A histidine flanked by two leucines marks the site on this target, the Arm DNA-binding domain-containing protein from Alistipes, whose sequence here may cover just one domain. The binder was an antibody Fv. All structures and outcomes below were predicted computationally, and none was tested experimentally.

Target sequence: MNTSVSAMLFTSKTLANGEHPLMLRLTKNRKLKYISLHLSLNAQYWDAKKGRPRRHCPNREKIIALIEQKIREYEE

Starting design: VH: EVQLQQPGPVLVKPGPSVKISCKASGFTFILYFMHWVKQSHGKSLEWIGLVFPYLGVTYYNQQFKGKATLTVDTSSSTAYMDLNSLTSEDSAVYYCTRSRILGTILDVWGTGTTVTVSS VL: QIVLTQSPALMAASPGEKVTITCSVSSSSIDSPLHWYQQKSETSPKPWIYGTSNLASGVPVRFSGSGSGTSYSLTISSMEAEDAATYYCQQNYFQFLTFGGGTKLEIK

Predicted starting complex, target first:
């Protein structure tokens, strides 16, 4: 059973406020699925390589905690 | 008991603004998404927007940007909606409602506040 | 920007009849659960069916929900007088919410 879950900023979509949707990307049995975290960020605050907010991001630690909690729900 | 308390009916004149409160009790206020919904007589429900107090973020339905301003006072566990530049089109019942996580059902609704805009 | 279209807008059913109410979504690009609310005259909406098919607390088992993609339905296996109400579907598009136009269900 191969399941991977990671956070990503969905930069191919720009919302009305100029931000991009924050998503979880799930891969299970080679099938890809996206789940909205119902938050958005400006691209300048996102570290795509690490899959988390950059140091300057407002509410960075709270957003990280929400992401980690949501990822854990899918990996268990 | 989980409750969202809203004021009773209000009668206001066109032009100025009105601020409607939503007092929460029985749950940890900052951990819930607070939404506002408009229901005009004989019409469907319209989502106005939300505030998430934990992050201090606010998201609006584009149709209500500039019309509604959503705020919270975490010390009193109260959400507020300010409607500006009132016209007869703003006459409706306004609900506050919560969700535990975005994408989940709006599980608790306030009693609604009827706003009547008349000259 | 998604649009939820409910059908029919208005219907009536006799006690014991099977009732089906539909909700069509204009686009299904992101997996998003669909929810249903019941509203009776002069009261707040009540959560009814969540996550497409799960009954909210206190909802009679004669209710069911189904659907996927762009087509969803709420079914009452055997109409009862207390089921007369307006039913609304609702779905998220990212952090934004949209309601359907409602289906008013009356008892004959």
């Amino acid at each position: 059973m191969n399941t991977s879950v990671s956070a990503m900023l969905f930069t191919s979509k720009t919302l009305a406020n100029g931000e991009h949707p924050l998503m979880l990307r799930l891969t299970k049995n080679r099938k890809l699925k996206y789940i909205s975290l119902h938050l958005s960020l400006n691209a300048q605050y996102w570290d795509a390589k690490k899959g988390r907010p950059r140091r300057h991001c407002p509410n960075r630690e709270k957003i990280i905690a929400l992401i980690e909690q949501k990822i854990r729900e899918y990996e268990e | 008991e989980v409750q969202l308390q809203q004021p009773g009916p209000v009668l206001v004149k066109p032009g100025p603004s009105v601020k409607i409160s939503c007092k929460a009790s029985g749950f940890t206020f900052i951990l819930y998404f607070m939404h506002w919904v408009k229901q005009s007589h004989g019409k469907s429900l319209e989502w106005i927007g939300l505030v998430f107090p934990y992050l201090g973020v606010t998201y609006y339905n584009q149709q209500f940007k500039g019309k509604a301003t959503l705020t919270v006072d975490t010390s009193s566990s109260t959400a507020y909606m300010d409607l500006n530049s009132l016209t007869s089109e703003d006459s409706a019942v306004y609900y506050c409602t919560r969700s535990r996580i975005l994408g989940t059902i709006l599980d608790v609704w306030g009693t609604g506040t009827t706003v009547t805009v008349s000259s | 920007q998604i649009v939820l279209t409910q059908s029919p807008a208005l219907m009536a059913a006799s006690p014991g009849e099977k009732v089906t109410i539909t909700c069509s979504v204009s686009s299904s690009s992101i997996d998003s659960p669909l929810h249903w609310y019941q509203q009776k005259s002069e009261t707040s909406p009540k959560p009814w069916i969540y996550g497409t098919s799960n009954l909210a607390s206190g909802v009679p088992v004669r209710f069911s929900g189904s659907g996927s993609g762009t087509s969803y339905s709420l079914t009452i296996s055997s109409m009862e007088a207390e089921d007369a109400a307006t039913y609304y579907c609702q779905q998220n598009y990212f952090q934004f919410l949209t309601f359907g136009g409602g289906t008013k269900l009356e008892i004959k």

Heavy- and light-chain residues carry the prefixes H: and L: and are numbered sequentially along each chain. Residues without a prefix belong to the target.

The histidine, His38, lay in a loop, where CDR-H3 and CDR-L3 met it in the starting design. CDR-H2 covered Leu39 and reached Asn59 and the helical residues Lys62, Ile63 and Leu66. The light chain also touched Lys13, Leu15, Pro21 and Met23. Each mutant was built on and compared with the best design so far, the current lead.

## Mutant 1: L:Phe94Arg

L:Phe94Arg in CDR-L3 gave a poorer predicted binder and was dropped. The phenylalanine had packed against Lys13, Leu15, Pro21 and Met23, with a backbone hydrogen bond to His38. The mutant could not be placed reliably on the target, but a positive charge probably suited this largely nonpolar patch poorly.

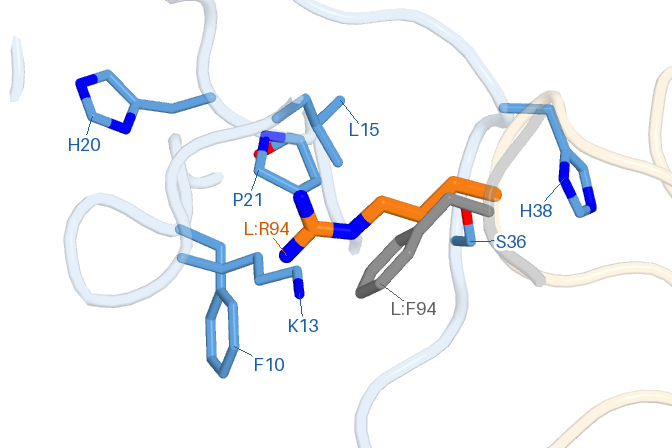
L:Phe94Arg laid onto the lead's pose near Lys13, Leu15 and Pro21, with the old side chain gray, the new one orange and target residues blue. Only one of the repeated predictions is pictured each time, with dashes for its possible hydrogen bonds; the discussion ignores those that don't recur across predictions.

## Mutant 2: L:Asn92Ile

With L:Asn92Ile in CDR-L3, the design was predicted to bind far more tightly and became the current lead. Asparagine had only grazed His38, whereas isoleucine packed against it. H:Phe33 also gained contact with His38 as H:Leu102 lost it, and H:Phe52 reached Leu39 and Leu66. Fuller engagement of the histidine and its surroundings probably accounted for the gain.

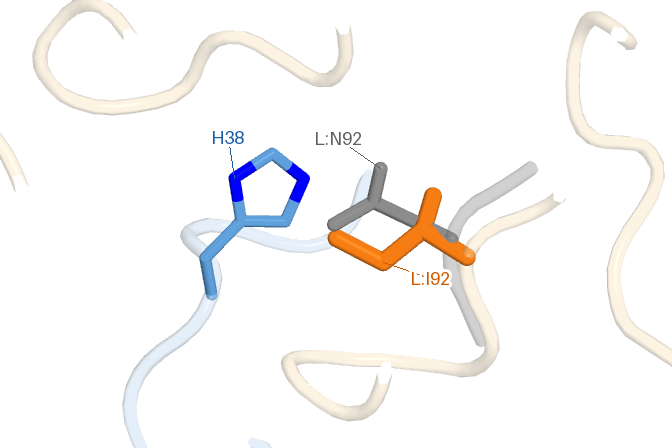
L:Asn92Ile beside His38.

## Mutant 3: H:Ile101Phe

H:Ile101Phe in CDR-H3 had a strongly negative predicted effect. Isoleucine had rested against Leu66, and no dependable binding mode emerged with phenylalanine. The larger, rigid ring may not have fitted beside the helix.

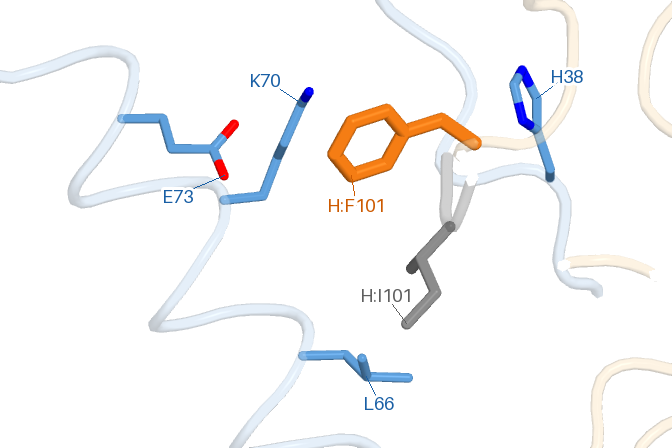
H:Ile101Phe superimposed on the lead's pose, with His38, Leu66 and Lys70.

## Mutant 4: L:Phe96His

The CDR-L3 mutation L:Phe96His made the modelled interaction much weaker. Phenylalanine had packed against Leu15, but histidine held no consistent target contact, and L:Tyr93 lost both its hydrogen bond and its packing with Lys13. A more polar ring may have unsettled this part of the loop.

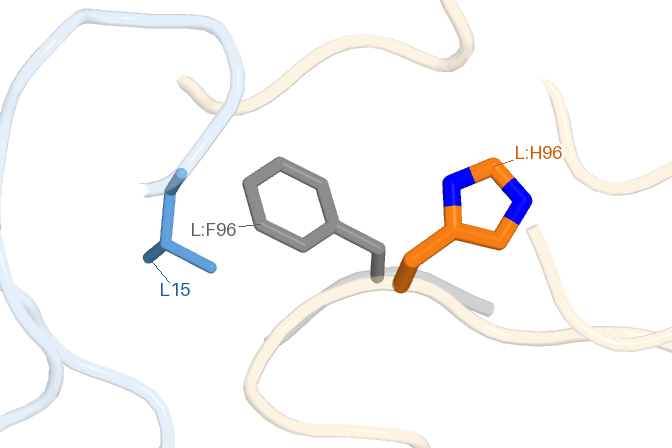
L:Phe96His near Leu15.

## Mutant 5: L:Phe94Leu

L:Phe94Leu was expected to reduce affinity sharply. Phenylalanine had spanned Lys13, Leu15, Pro21 and Met23, while the leucine mutant had no reliable placement. Together with the arginine result, this suggested that the patch needed a broad aromatic ring and that hydrophobicity alone was insufficient.

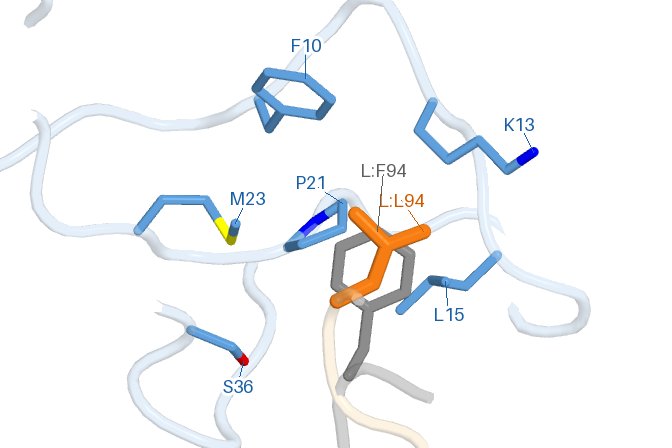
L:Phe94Leu with Lys13, Leu15, Pro21 and Met23.

## Mutant 6: H:Gly103Asn

H:Gly103Asn in CDR-H3 gave a better predicted binder, which became the current lead and retained L:Asn92Ile. Glycine had only brushed His38, and asparagine made no lasting target contact. Elsewhere, H:Phe33 gained packing with Leu39, L:Asp31 met Ile35, and H:Tyr54 formed a hydrogen bond to the Lys62 backbone, while H:Phe52, H:Tyr54 and H:Leu55 left Leu66. The benefit was probably indirect, perhaps because replacing a flexible glycine altered the loop's preferred shape.

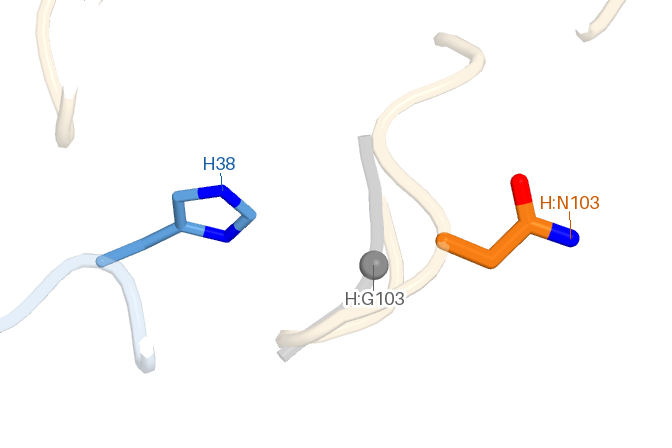
H:Gly103Asn near His38.

## Mutant 7: H:Tyr59Arg

After H:Tyr59Arg in CDR-H2, the design was predicted to bind far more weakly. Tyrosine had packed against Leu39 and hydrogen-bonded to the Ser40 backbone. Arginine formed a salt bridge with Glu19 and a hydrogen bond to Ser40, but gave up Leu39, and L:Phe96 lost Leu15. The new polar contacts apparently could not replace the ring's packing.

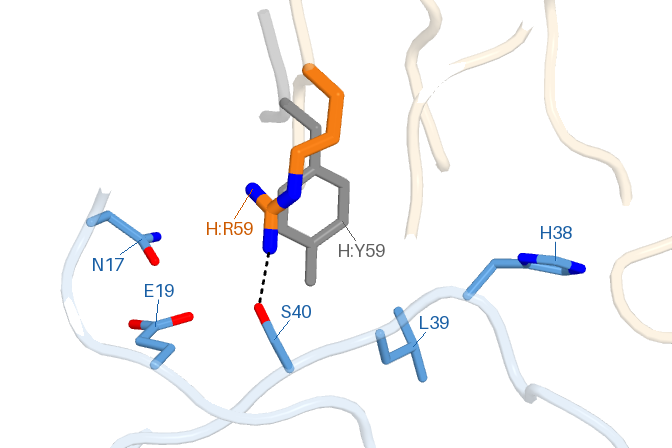
H:Tyr59Arg with Glu19, Leu39 and Ser40.

## Mutant 8: L:Ile92Asp

The predicted effect of L:Ile92Asp was roughly neutral, and the current lead kept isoleucine. A hydrogen bond to His38 replaced the packing against it, while L:Ile30 and L:Asp31 lost Tyr34 and Ile35, respectively. Histidine offers both a flat ring and polar nitrogens, so either kind of contact seemed to serve, whereas the original asparagine had hardly engaged it.

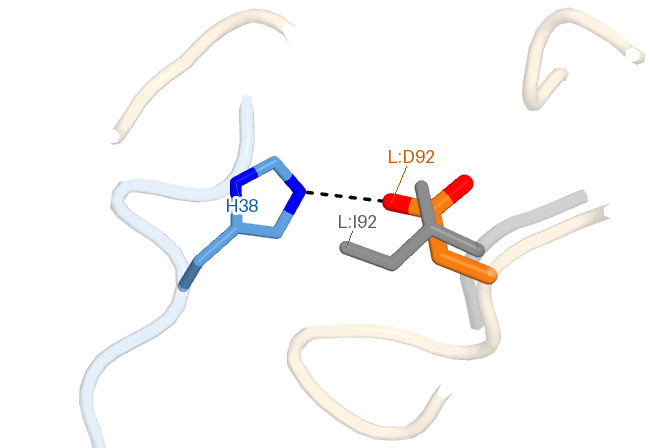
L:Ile92Asp beside His38.

## Mutant 9: L:Ile30Met

L:Ile30Met in CDR-L1 left the modelled interaction about as strong and was not adopted. Isoleucine had packed against Tyr34, whereas methionine met Met23, and L:Asp31 lost Ile35. One nonpolar contact appeared to substitute for another on these strands.

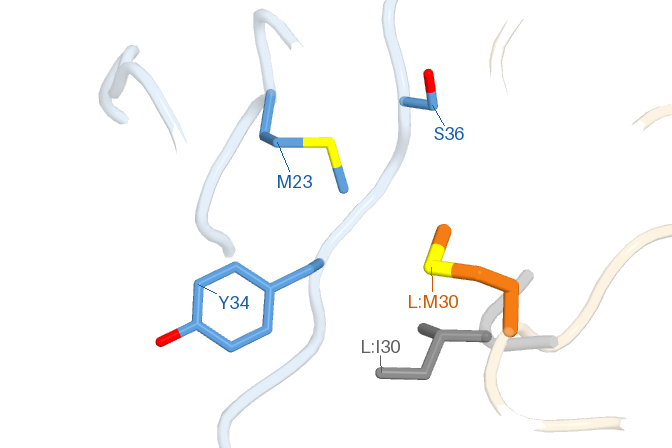
L:Ile30Met with Met23, Tyr34 and Ser36.

## Mutant 10: H:Tyr59Thr

H:Tyr59Thr produced a much poorer predicted binder. Threonine kept neither the Leu39 packing nor the bond to the Ser40 backbone, presumably being too short. Losses elsewhere included the contact of H:Leu102 with Leu37, although others appeared, such as H:Ile101 with Lys70. Both replacements of this tyrosine had thus given up Leu39, pointing to a role for the ring.

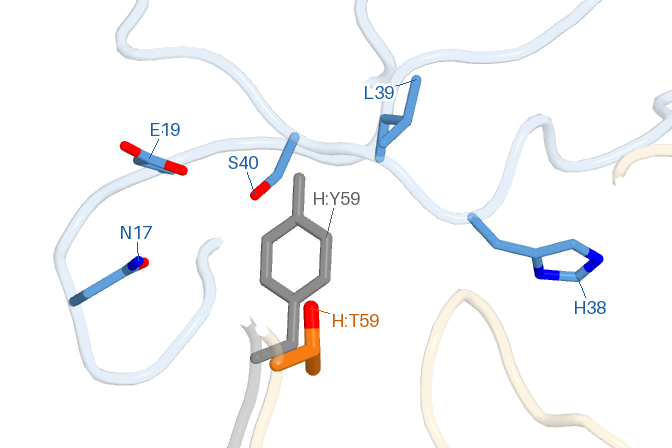
H:Tyr59Thr with His38, Leu39 and Ser40.

## Mutant 11: H:Leu102Pro

H:Leu102Pro in CDR-H3 was expected to reduce affinity greatly. Leucine had packed against Leu37 and Lys70, and proline kept only Lys70. The neighbouring H:Ile101 gained Lys70 but lost its backbone hydrogen bond to His38. Proline's constrained backbone may have distorted the loop, compounding the loss of packing.

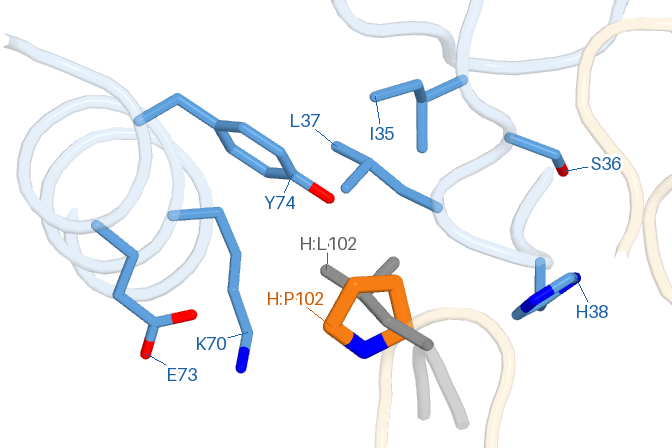
H:Leu102Pro with Leu37, His38 and Lys70.

## Mutant 12: L:Gln95Lys

For L:Gln95Lys in CDR-L3, the predicted effect was strongly negative. Glutamine had packed against His38 and Leu39 and hydrogen-bonded to Ser40. Lysine still bonded to Ser40 and packed against Leu15, His38 and Ser40, but it lost Leu39, and L:Phe96 lost Leu15. Keeping a hydrogen bond was therefore not enough, possibly because a charge was costly in this enclosed position.

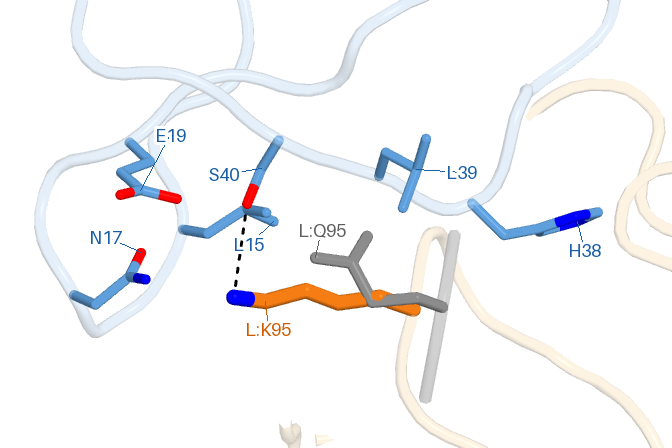
L:Gln95Lys with Leu15, His38, Leu39 and Ser40.

## Mutant 13: L:Asp31Tyr

L:Asp31Tyr in CDR-L1 was expected to leave affinity essentially unchanged, so the current lead stood. Aspartate had packed against Ile35, while tyrosine only skimmed Ile35 and Ser36, and L:Ile30 lost Tyr34. These peripheral contacts seemed to contribute little.

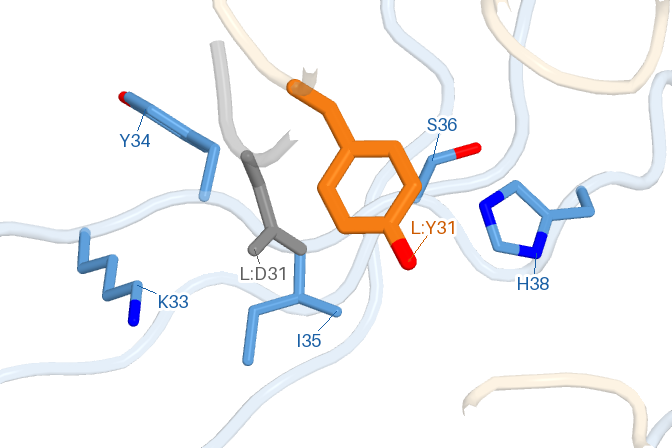
L:Asp31Tyr with Tyr34, Ile35 and Ser36.

## Mutant 14: H:Leu102Gly

The modelled interaction became weaker with H:Leu102Gly. Leucine's packing against Leu37 and Lys70 gave way to glancing contact with His38 and Lys70, and L:Asp31 traded Ile35 for a salt bridge with Lys33. As with proline, the backbone bond from H:Ile101 to His38 disappeared, suggesting that leucine helped hold the loop in position.

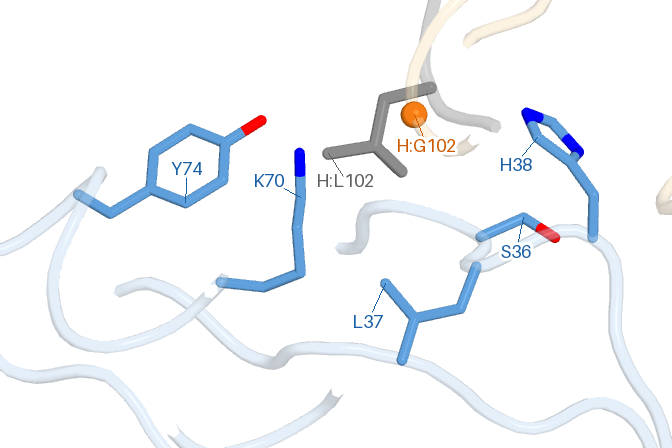
H:Leu102Gly with Leu37, His38 and Lys70.

## Mutant 15: H:Ile101Trp

The H:Ile101Trp mutant was predicted to bind much more weakly. Tryptophan kept Leu66, added Leu39 and Lys70, and bonded to the Leu37 backbone, but isoleucine's backbone bond to His38 was gone. H:Phe33 also lost His38, H:Leu55 lost Leu39, and H:Tyr54 lost its bond to the Lys62 backbone, although some packing appeared elsewhere. The large ring seemed to displace its neighbours, consistent with the phenylalanine result.

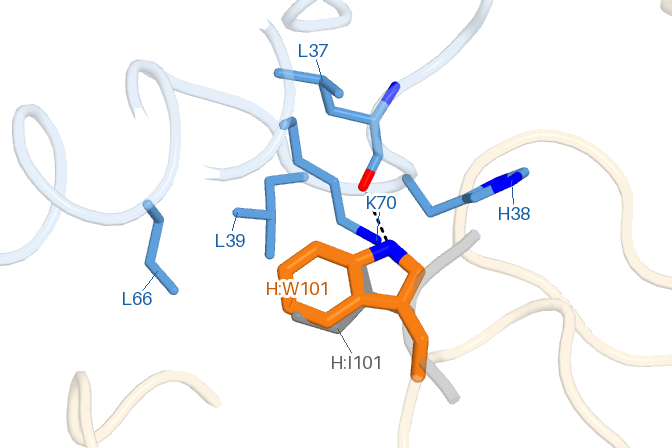
H:Ile101Trp with Leu37, His38, Leu39, Leu66 and Lys70.

## Mutant 16: L:Gln95Leu

L:Gln95Leu gave a far poorer predicted binder. Leucine retained packing with His38 and Leu39 and added Leu15 and Ser40, but could not replace glutamine's hydrogen bond to Ser40. L:Tyr93 also disengaged from Lys13. Taken with the lysine mutant, this suggested a need for a side chain that was polar yet uncharged.

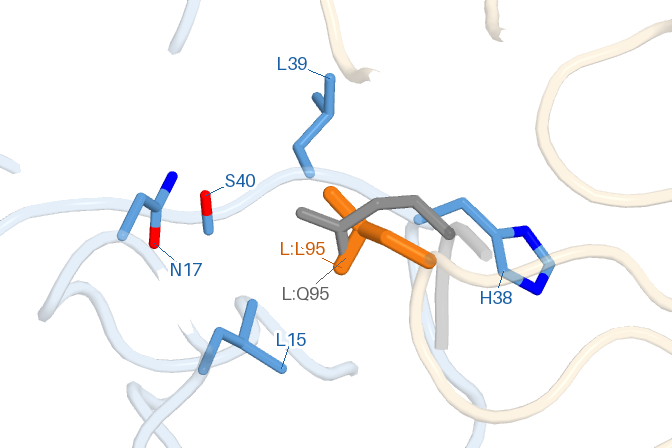
L:Gln95Leu with Leu15, His38, Leu39 and Ser40.

## Mutant 17: H:Leu55Gln

H:Leu55Gln in CDR-H2 had a large negative predicted effect. Leucine had nestled among Leu39, Asn59, Lys62 and Ile63, with a backbone hydrogen bond to Asn59. The mutant's position on the target was uncertain, but a polar amide was probably a poor match for the nonpolar surfaces of Leu39 and Ile63.

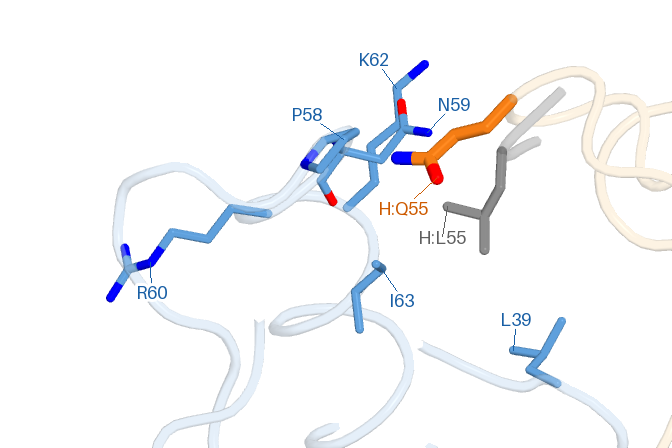
H:Leu55Gln laid onto the lead's pose, with Leu39, Asn59, Lys62 and Ile63.

## Mutant 18: L:Phe96Leu

L:Phe96Leu was predicted to bind about as tightly as the current lead and was not carried forward. Leucine lost the Leu15 contact and L:Tyr93 its hydrogen bond to Lys13, while L:Phe94 gained Phe10. The first two losses had also occurred with histidine, so they did not explain the different outcomes. Nonpolar character at this position may have mattered more than touching Leu15.

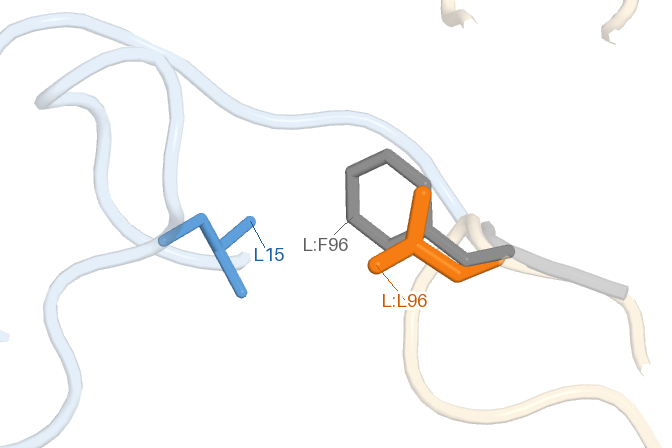
L:Phe96Leu near Leu15.

## Final design and target preferences

The best design overall was L:Asn92Ile/H:Gly103Asn. It was predicted to bind far more tightly than the starting design, and its interface was modelled with confidence.

Final design: VH: EVQLQQPGPVLVKPGPSVKISCKASGFTFILYFMHWVKQSHGKSLEWIGLVFPYLGVTYYNQQFKGKATLTVDTSSSTAYMDLNSLTSEDSAVYYCTRSRILNTILDVWGTGTTVTVSS VL: QIVLTQSPALMAASPGEKVTITCSVSSSSIDSPLHWYQQKSETSPKPWIYGTSNLASGVPVRFSGSGSGTSYSLTISSMEAEDAATYYCQQIYFQFLTFGGGTKLEIK

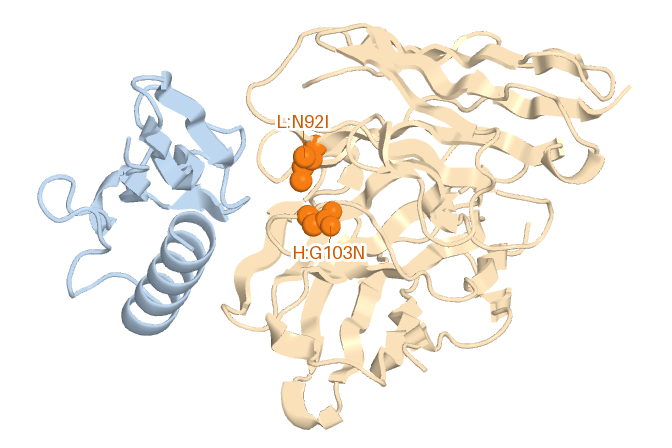
The final complex, with the target pale blue, the binder pale orange and the side chains that differ from the start as orange spheres.

The predictions favored a binder that closely surrounded His38 and Leu39. Position L:92 needed to engage the histidine, through isoleucine packing or an aspartate hydrogen bond. Next to Ser40, the preferred residues were a neutral, polar glutamine at L:95 and a tyrosine at H:59 that also covered Leu39. In CDR-H3, the predictions favored a compact isoleucine at H:101 against Leu66, leucine at H:102 against Leu37 and Lys70, and asparagine over glycine at H:103.

On either side, the favored anchors were leucine at H:55, against Leu39 and Ile63, and phenylalanine at L:94, across Lys13, Leu15, Pro21 and Met23. Position L:96 accepted either nonpolar residue, phenylalanine or leucine, while L:30 and L:31 tolerated the changes tried.

The predictions argued against aromatic bulk at H:101, proline or glycine at H:102, shorter or positively charged replacements at L:94, L:95 and H:59, and polar replacements at H:55 and L:96. New contacts were no guarantee of tighter predicted binding when they came at the expense of those around His38 and Leu39.